The target was the energy transducer TonB from Taibaiella, possibly represented here by a single domain. The binding site combined a helical face, neighbouring loops, a short stretch of strand and an acidic tail.

Target sequence: MKYLILILLFGVISPGLHAQQAIVANPVASVSEKERPQYPGGDAALKRYLCLNLRYPNKAIDQKIQGEVVVSFLIDEQGHISDIAATKGIGYGCDEEAIRVVKAMPKWQAGRLNGKPVKMTYNLPVVFELQEDGPEK

Starting binder, a 118-residue nanobody: QVKLEESGGGLVQAGGSLRLSCAASGSVSRIYIIGWFRQAPGKEREFVADINWSDGNTYYADSVKGRFTIYRDNYKNTVYLQMNSLKPEDTAVYYCNALRRFSPVEYWGQGTQVTVSS

Co-folded model of the target and the binder:
């Protein structure tokens, strides 16, 4: 009696294709995983905060000054704001008003690098735009 | 003043769709942001979606992204919330909210009940 032993060749899916896909699939993760700082409640909450708290300076209304103020500030590992400065200004009290509303913000959610909180600079555009009816006094 | 009137709430089965409407009247020329919040019993009021009136940009809470769509009709000063693939967790009173720029005043509607049954 002769038994025929059938050797089943199992097709092996190449680990090289999986490894190459993993490398391509994770180029951002291998460089670094960076999460930007967030205002509490996210960008929608930030927009609402600016809407509710930003005032149009009377000098800017009188001279019909419009434009963008950019406020730079540091957010530390605990979410505290420091080093507040207008890096792009339009004058007429707008720069000071933009700084005031940033200074009055609650703590932020800190930025992260590879899952760890780190200090990051945030640059916030603050737009002053006159409407047909003018700002509410 | 701005007045907000919600409509379109009701009872719907899970997986169903519903469209909420918010009609704004009064001093509407200065509206900057209009959107929706919701409050389930025993929970805090939470953000759902909004639309920036001047540029049309939209923002959604993560819990509704891909299921809900906010859009506007400028002729009617009306904002719509299309709610698709509804879940029991979407059961809440939905409130319309409006903001004007350079104003500390928030405007709220009376709310409309949305109930999603399994």
């Amino acid at each position: 009696m002769k038994y025929l032993i059938l050797i089943l060749l199992f097709g092996v899916i190449s680990p090289g294709l999986h490894a190459q896909q993993a490398i391509v699939a994770n180029p951002v993760a291998s460089v670094s995983e960076k999460e930007r700082p967030q205002y509490p409640g996210g960008d929608a909450a930030l927009k609402r905060y600016l809407c509710l708290n930003l005032r149009y300076p009377n000098k800017a209304i009188d001279q019909k000054i419009q434009g963008e103020v950019v406020v730079s500030f540091l957010i530390d590992e605990q979410g505290h704001i420091s080093d507040i400065a207008a890096t792009k200004g339009i004058g007429y009290g707008c720069d000071e008003e933009a700084i005031r509303v940033v200074k009055a913000m609650p703590k932020w959610q800190a930025g992260r690098l590879n899952g760890k909180p780190v200090k990051m600079t945030y640059n916030l555009p603050v737009v002053f735009e006159l409407q047909e009816d003018g700002p509410e006094k | 003043q701005v007045k907000l009137e919600e409509s379109g709430g009701g009872l719907v089965q899970a997986g169903g769709s519903l469209r909420l409407s918010c009609a704004a009247s009064g001093s509407v020329s200065r509206i900057y942001i209009i959107g929706w919040f919701r409050q389930a019993p025993g929970k805090e009021r939470e953000f759902v979606a909004d639309i920036n009136w001047s540029d049309g940009n939209t923002y959604y809470a993560d819990s509704v992204k891909g299921r809900f769509t906010i859009y506007r009709d400028n002729y009617k000063n009306t904002v719509y919330l299309q709610m698709n693939s509804l879940k029991p967790e979407d059961t809440a009173v939905y409130y319309c909210n409006a903001l004007r720029r350079f104003s500390p005043v928030e405007y709220w509607g009376q709310g409309t009940q949305v109930t999603v049954s399994s």

Residues are numbered sequentially along each chain, without an antibody numbering scheme. All structures and binding effects are predictions, as none of these nanobodies was made or assayed.

At the start, the target's helical residues Asp43, Ala44, Lys47, Arg48, Cys51 and Leu52 met side chains from all three CDRs and the framework. CDR3 also reached the target's Leu54–Tyr56 loop, Val127–Glu129 segment and Glu136. Each round mutated the best design so far, called the template, and was judged against it.

## Round 1

With Y59L in CDR2 and E106G in CDR3, the nanobody was a far poorer predicted binder. Tyr59 had rested on target Asp43 and Ala44, while Glu106 had formed a salt bridge with target Arg48 and lain against Leu52. The variant had no reliable docking position. Glycine can supply neither charge nor side-chain packing, a plausible cause, though the mutations were not separated.

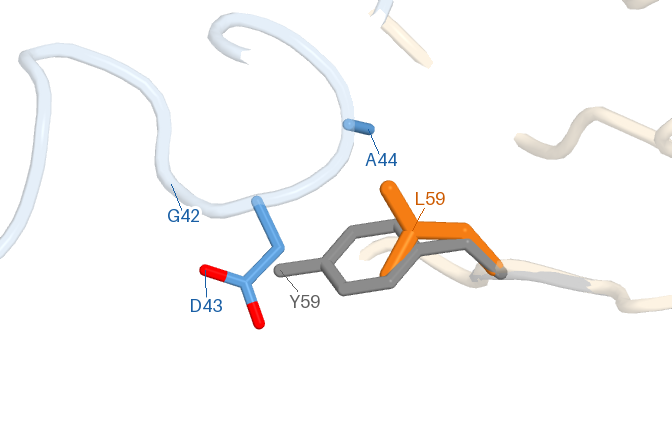
Y59L near target Gly42, Asp43 and Ala44, overlaid on the template's pose, with the old side chain gray, the new one orange and target residues blue. These views use one predicted model apiece and draw its polar contacts as dashes; the text goes by what most predictions agree on, which may be fewer bonds.

## Round 2

The combination D50T, N97I, L99G and E106L came out far behind in the prediction. Binder Asn97 and Glu106 had both made polar contacts with target Arg48, and Leu99 had packed against target Arg48, Cys51 and Leu52. Asp50 had only grazed target Ala44. No dependable complex emerged, perhaps because the arginine lost its polar partners and its hydrophobic cover together.

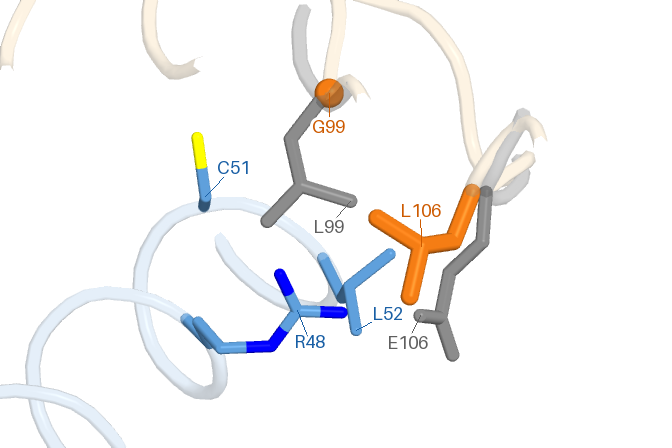
E106L and L99G near target Arg48, Cys51 and Leu52, overlaid on the template's pose.

## Round 3

L99K alone made the modelled interaction much weaker, leaving no well-defined binding mode. Leucine had covered a largely nonpolar patch formed by target Cys51, Leu52 and the stem of Arg48. Lysine would probably bury a positive charge there, next to the arginine's own.

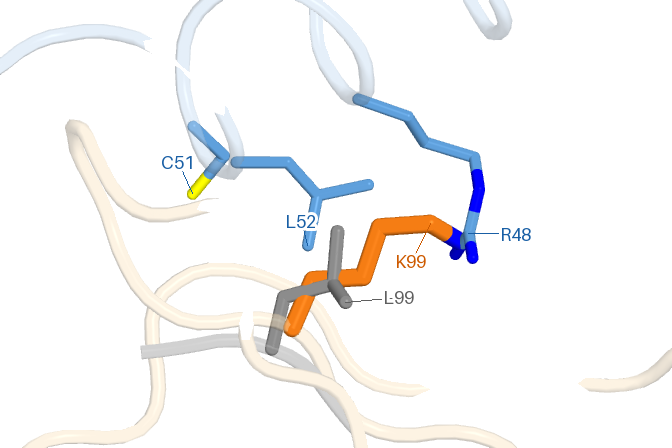
L99K near target Arg48, Cys51 and Leu52, overlaid on the template's pose.

## Round 4

A variant carrying L99V and R101K was expected to be a much weaker binder. Its placement was uncertain despite the conservative chemistry. Valine may be too short for the helical patch that Leu99 covered. Lysine lacks the guanidinium group of Arg101, a residue that had both hydrogen-bonded to the target's Val127 backbone and paired with Glu129. Either change could have been responsible.

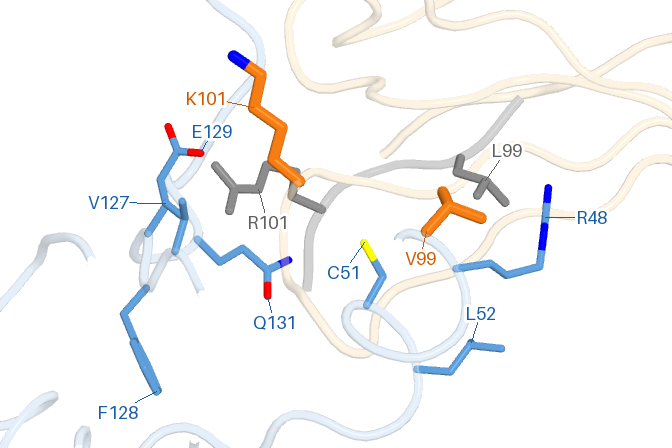
L99V and R101K with target Arg48, Cys51, Leu52, Val127 and Glu129.

## Round 5

P104I and V105L, both in CDR3, put the design far behind in the prediction. The original residues had only brushed target Leu52, so lost contacts do not explain why the variant found no settled position. Proline restricts the backbone and may have held the loop in shape.

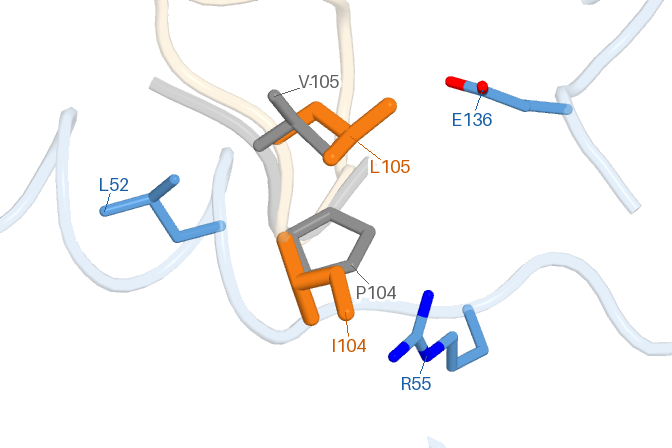
P104I and V105L near target Leu52, Arg55 and Glu136, overlaid on the template's pose.

## Round 6

After R30Y, R100K, R101M and P104D, the modelled interaction became far weaker. The binder's arginines had faced acidic target residues: Arg30 lay against Asp133, Arg100 paired with Glu136 and Arg101 with Glu129. The variant could not be docked reliably. A less positive surface probably suited this region poorly, although the proline was lost too.

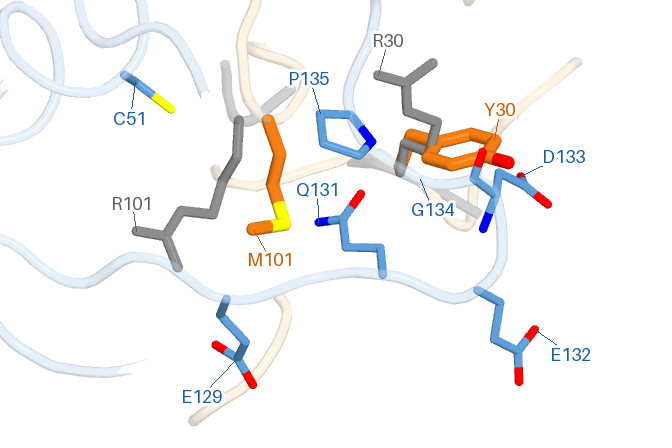
R30Y and R101M near target Glu129 and Asp133, overlaid on the template's pose.

## Round 7

Y59K together with R101K gave a much poorer predicted binder. The first put a charge where tyrosine had packed on target Asp43 and Ala44, and the second again removed the arginine linking target Val127 and Glu129. No clear binding mode remained. The recurrence of R101K cast suspicion on it without isolating it.

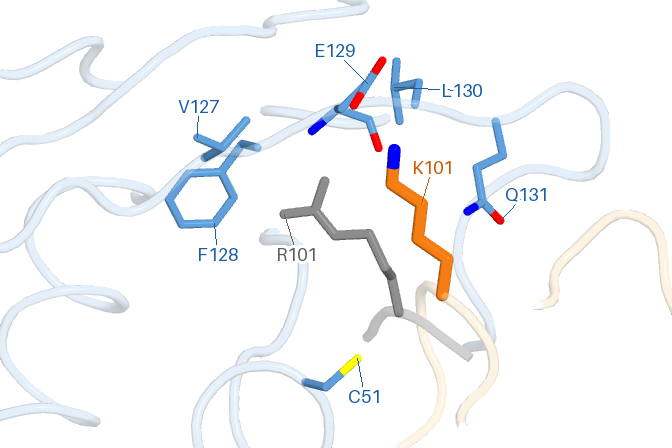
R101K near target Val127, Phe128 and Glu129, overlaid on the template's pose.

## Round 8

The pair I33L and S103I came out ahead in the prediction and was carried into a new template. In CDR1, Leu33 packed against target Lys47 as isoleucine had. In CDR3, Ile103 gave up serine's hydrogen bond to target Glu136 and lightly touched Cys51 and Leu52. These contacts offered no obvious reason for the gain.

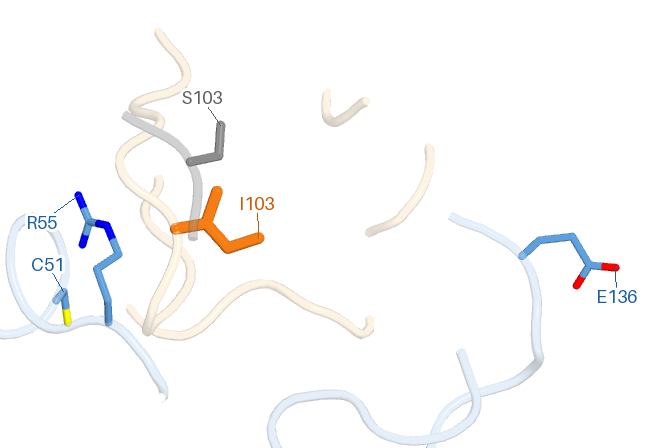
S103I with target Cys51, Arg55 and Glu136.

## Round 9

With S27D, R30Q, L99Y and V105I, the design was expected to be a far weaker binder. Its position on the target was unresolved. Glutamine could not keep the salt bridge that Arg30 made with target Asp133 in this template, and tyrosine was possibly too bulky for the patch around target Cys51. Binder Ser27 and Val105 had made little or no contact.

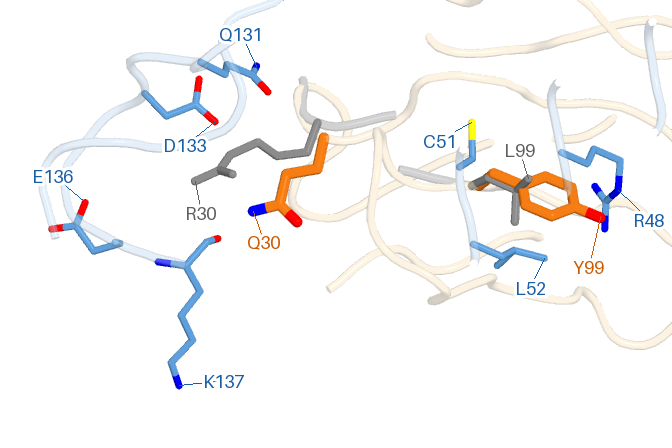
L99Y and R30Q near target Arg48, Cys51, Leu52 and Asp133, overlaid on the template's pose.

## Round 10

D50Q and L99Q weakened the modelled interaction greatly, and no credible complex was found. Binder Asp50 had held no steady target contact, whereas Leu99 had covered target Arg48, Cys51 and Leu52. A polar amide on that patch was the likelier problem.

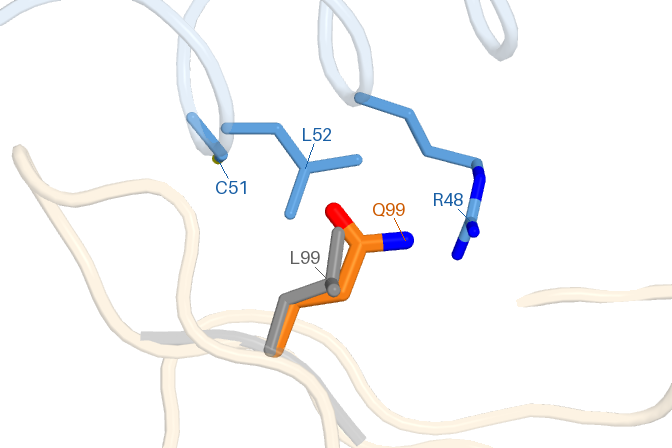
L99Q near target Arg48, Cys51 and Leu52, overlaid on the template's pose.

## Round 11

Y59L, this time alone, produced a better predicted binder, which became the template. Tyrosine had touched target Asp43, Ala44 and Lys47, while leucine packed only on Ala44. A smaller aliphatic group may fit better against alanine's methyl, even with less contact. The result also pointed to E106G as the liability in round 1, although the template had since changed.

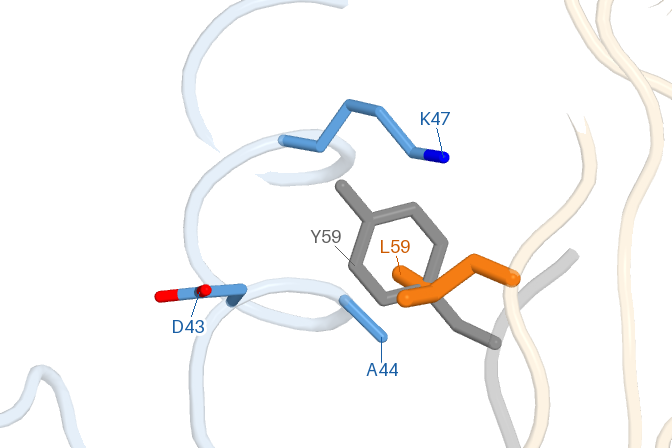
Y59L with target Asp43, Ala44 and Lys47.

## Round 12

The set L33E, L59I, I103V and E106P fell far behind in the prediction. Binder Leu33 had packed on target Lys47 and Cys51, Leu59 on Ala44, and Ile103 on Glu136. The variant had no trustworthy placement. Putting a charge at position 33 and removing the Glu106 salt bridge to target Arg48 were both plausible causes.

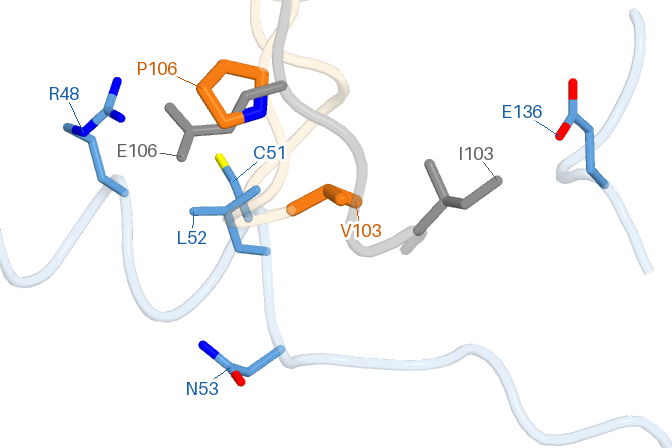
I103V and E106P near target Arg48, Leu52 and Glu136, overlaid on the template's pose.

## Round 13

L33I with E106Y yielded a far poorer predicted binder, again without a defined binding mode. Isoleucine at position 33 had packed on target Lys47 in the starting design, so its return seemed insufficient to explain this. Tyrosine at 106 might cover target Leu52 but could not balance the charge of Arg48.

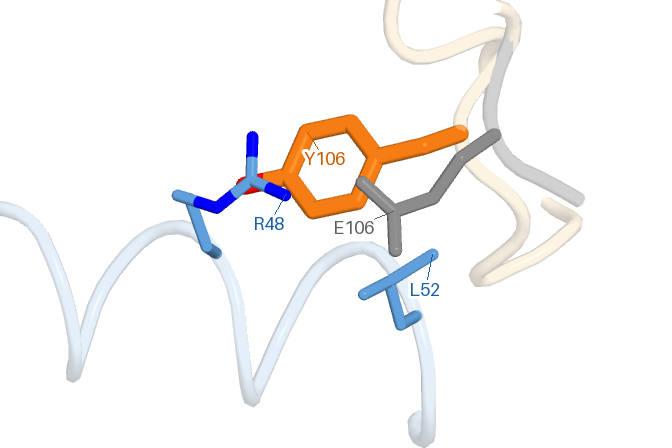
E106Y near target Arg48 and Leu52, overlaid on the template's pose.

## Round 14

When Y32M and L99E were introduced, the modelled interaction became much weaker. Binder Tyr32 and Leu99 had both packed on target Cys51, and the variant's docking was uncertain. Glutamate might in principle pair with target Arg48, but burying it against Cys51 and Leu52 was probably costly. The lost aromatic ring may also have mattered.

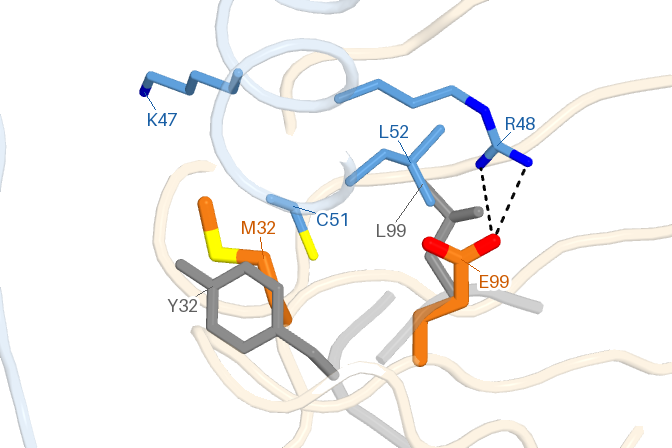
L99E and Y32M with target Lys47, Arg48, Cys51 and Leu52.

## Round 15

The reversion I103S came out about level in the prediction, and the template kept isoleucine. Packing on target Glu136 gave way to light contact with Cys51, Leu52, Leu54 and Glu136, while binder Leu59 gained contact with target Lys47. This tolerance suggested that I33L had supplied the gain in round 8.

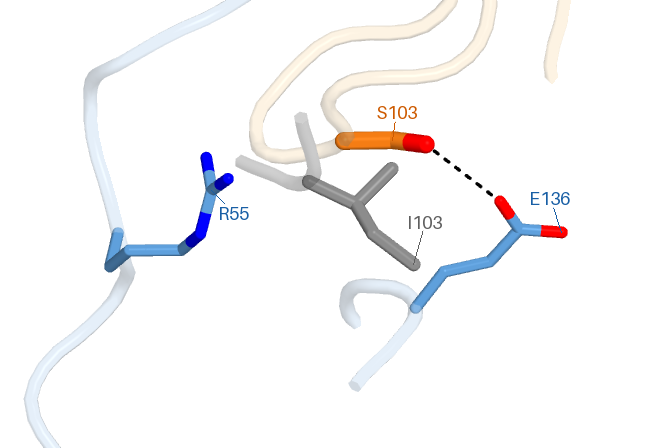
I103S with target Arg55 and Glu136.

## Round 16

Combining V28I, G35A, N52I and I103S gave a design expected to be a stronger binder, and it became the template. Binder Ile52 packed on target Lys47, where asparagine had made no steady contact, and Tyr32 now reached that lysine too. Ala35 grazed target Arg48, Ile28 made no lasting contact, and Ser103 again traded packing on target Glu136 for light contacts. Since I103S alone had changed little, added nonpolar cover on the helix was a reasonable, unproven explanation.

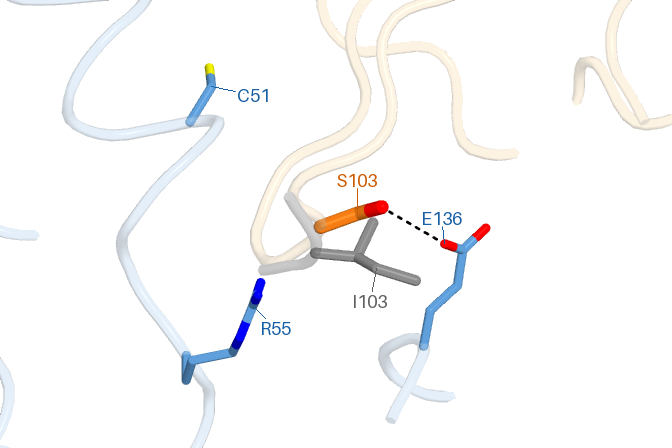
I103S with target Cys51, Arg55 and Glu136.

## Round 17

I52V and L99I made the modelled interaction stronger, and both entered the template. Binder Val52 retained only slight contact with target Lys47. Ile99 packed on target Arg48, Cys51 and Leu52 as leucine had, preserving its size and hydrophobicity with different branching. The contacts did not reveal which mutation helped.

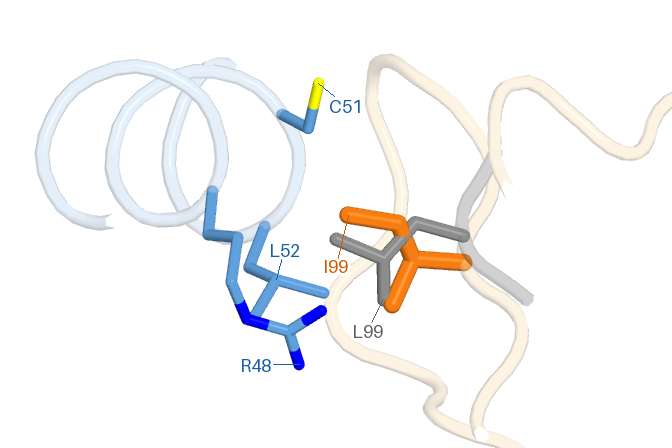
L99I with target Arg48, Cys51 and Leu52.

## Round 18

P104F alone was a much poorer predicted binder and had no reliable position on the target. In this template, Pro104 had packed against target Arg55. Phenylalanine may have crowded that spot or loosened CDR3, and the latter would fit the other variants that lacked the proline.

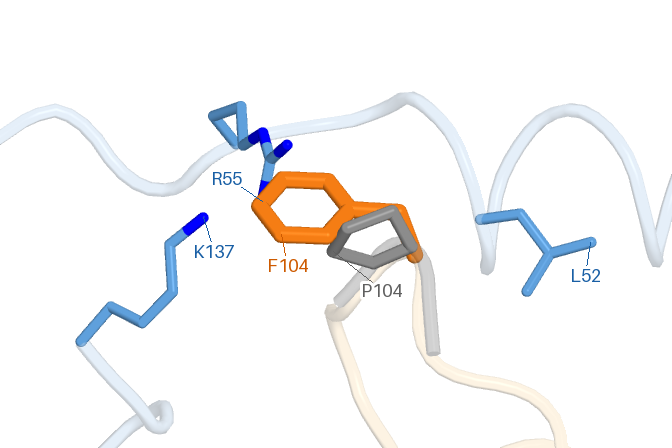
P104F near target Leu52, Arg55 and Lys137, overlaid on the template's pose.

## Final design and target preferences

The best design was that of round 17, a far better predicted binder than the start, with a confidently modelled interface. Its net mutations were V28I, I33L, G35A, N52V, Y59L and L99I.

Final sequence: QVKLEESGGGLVQAGGSLRLSCAASGSISRIYLIAWFRQAPGKEREFVADIVWSDGNTLYADSVKGRFTIYRDNYKNTVYLQMNSLKPEDTAVYYCNAIRRFSPVEYWGQGTQVTVSS

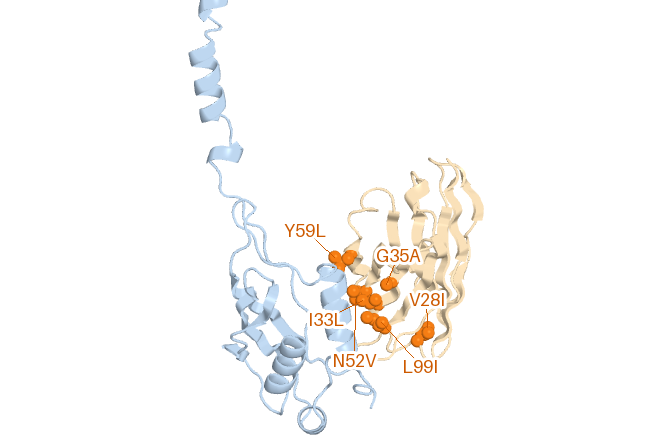
The final complex, with the target pale blue, the binder pale orange and side chains differing from the start as orange spheres.

The predictions favored nonpolar cover along the target's helix: leucine or isoleucine at binder position 99 over Arg48, Cys51 and Leu52, Leu33 against Lys47, and Leu59 against Ala44. The binder's aromatic Tyr32, Phe37 and Phe47 completed this surface. Its Phe102, never varied, packed on target Leu54, Arg55, Tyr56 and Phe128. The backbones of Phe102 and Ser103 hydrogen-bonded to that of target Cys51, and position 103 accepted either serine or isoleucine.

Around this core, the models favored complementary polar groups. Binder Glu106 and Asn97 engaged target Arg48, and Asp50 paired with target Lys47. Binder Arg101 met target Val127 and Glu129, while Arg30 and Arg100 held the tail from Asp133 to Glu136.

The predictions argued most directly against lysine at binder position 99 and phenylalanine in place of Pro104. Other polar, smaller or aromatic residues at 99, and any replacement of Glu106 or the interface arginines, were also disfavored, though these were only tried alongside other mutations.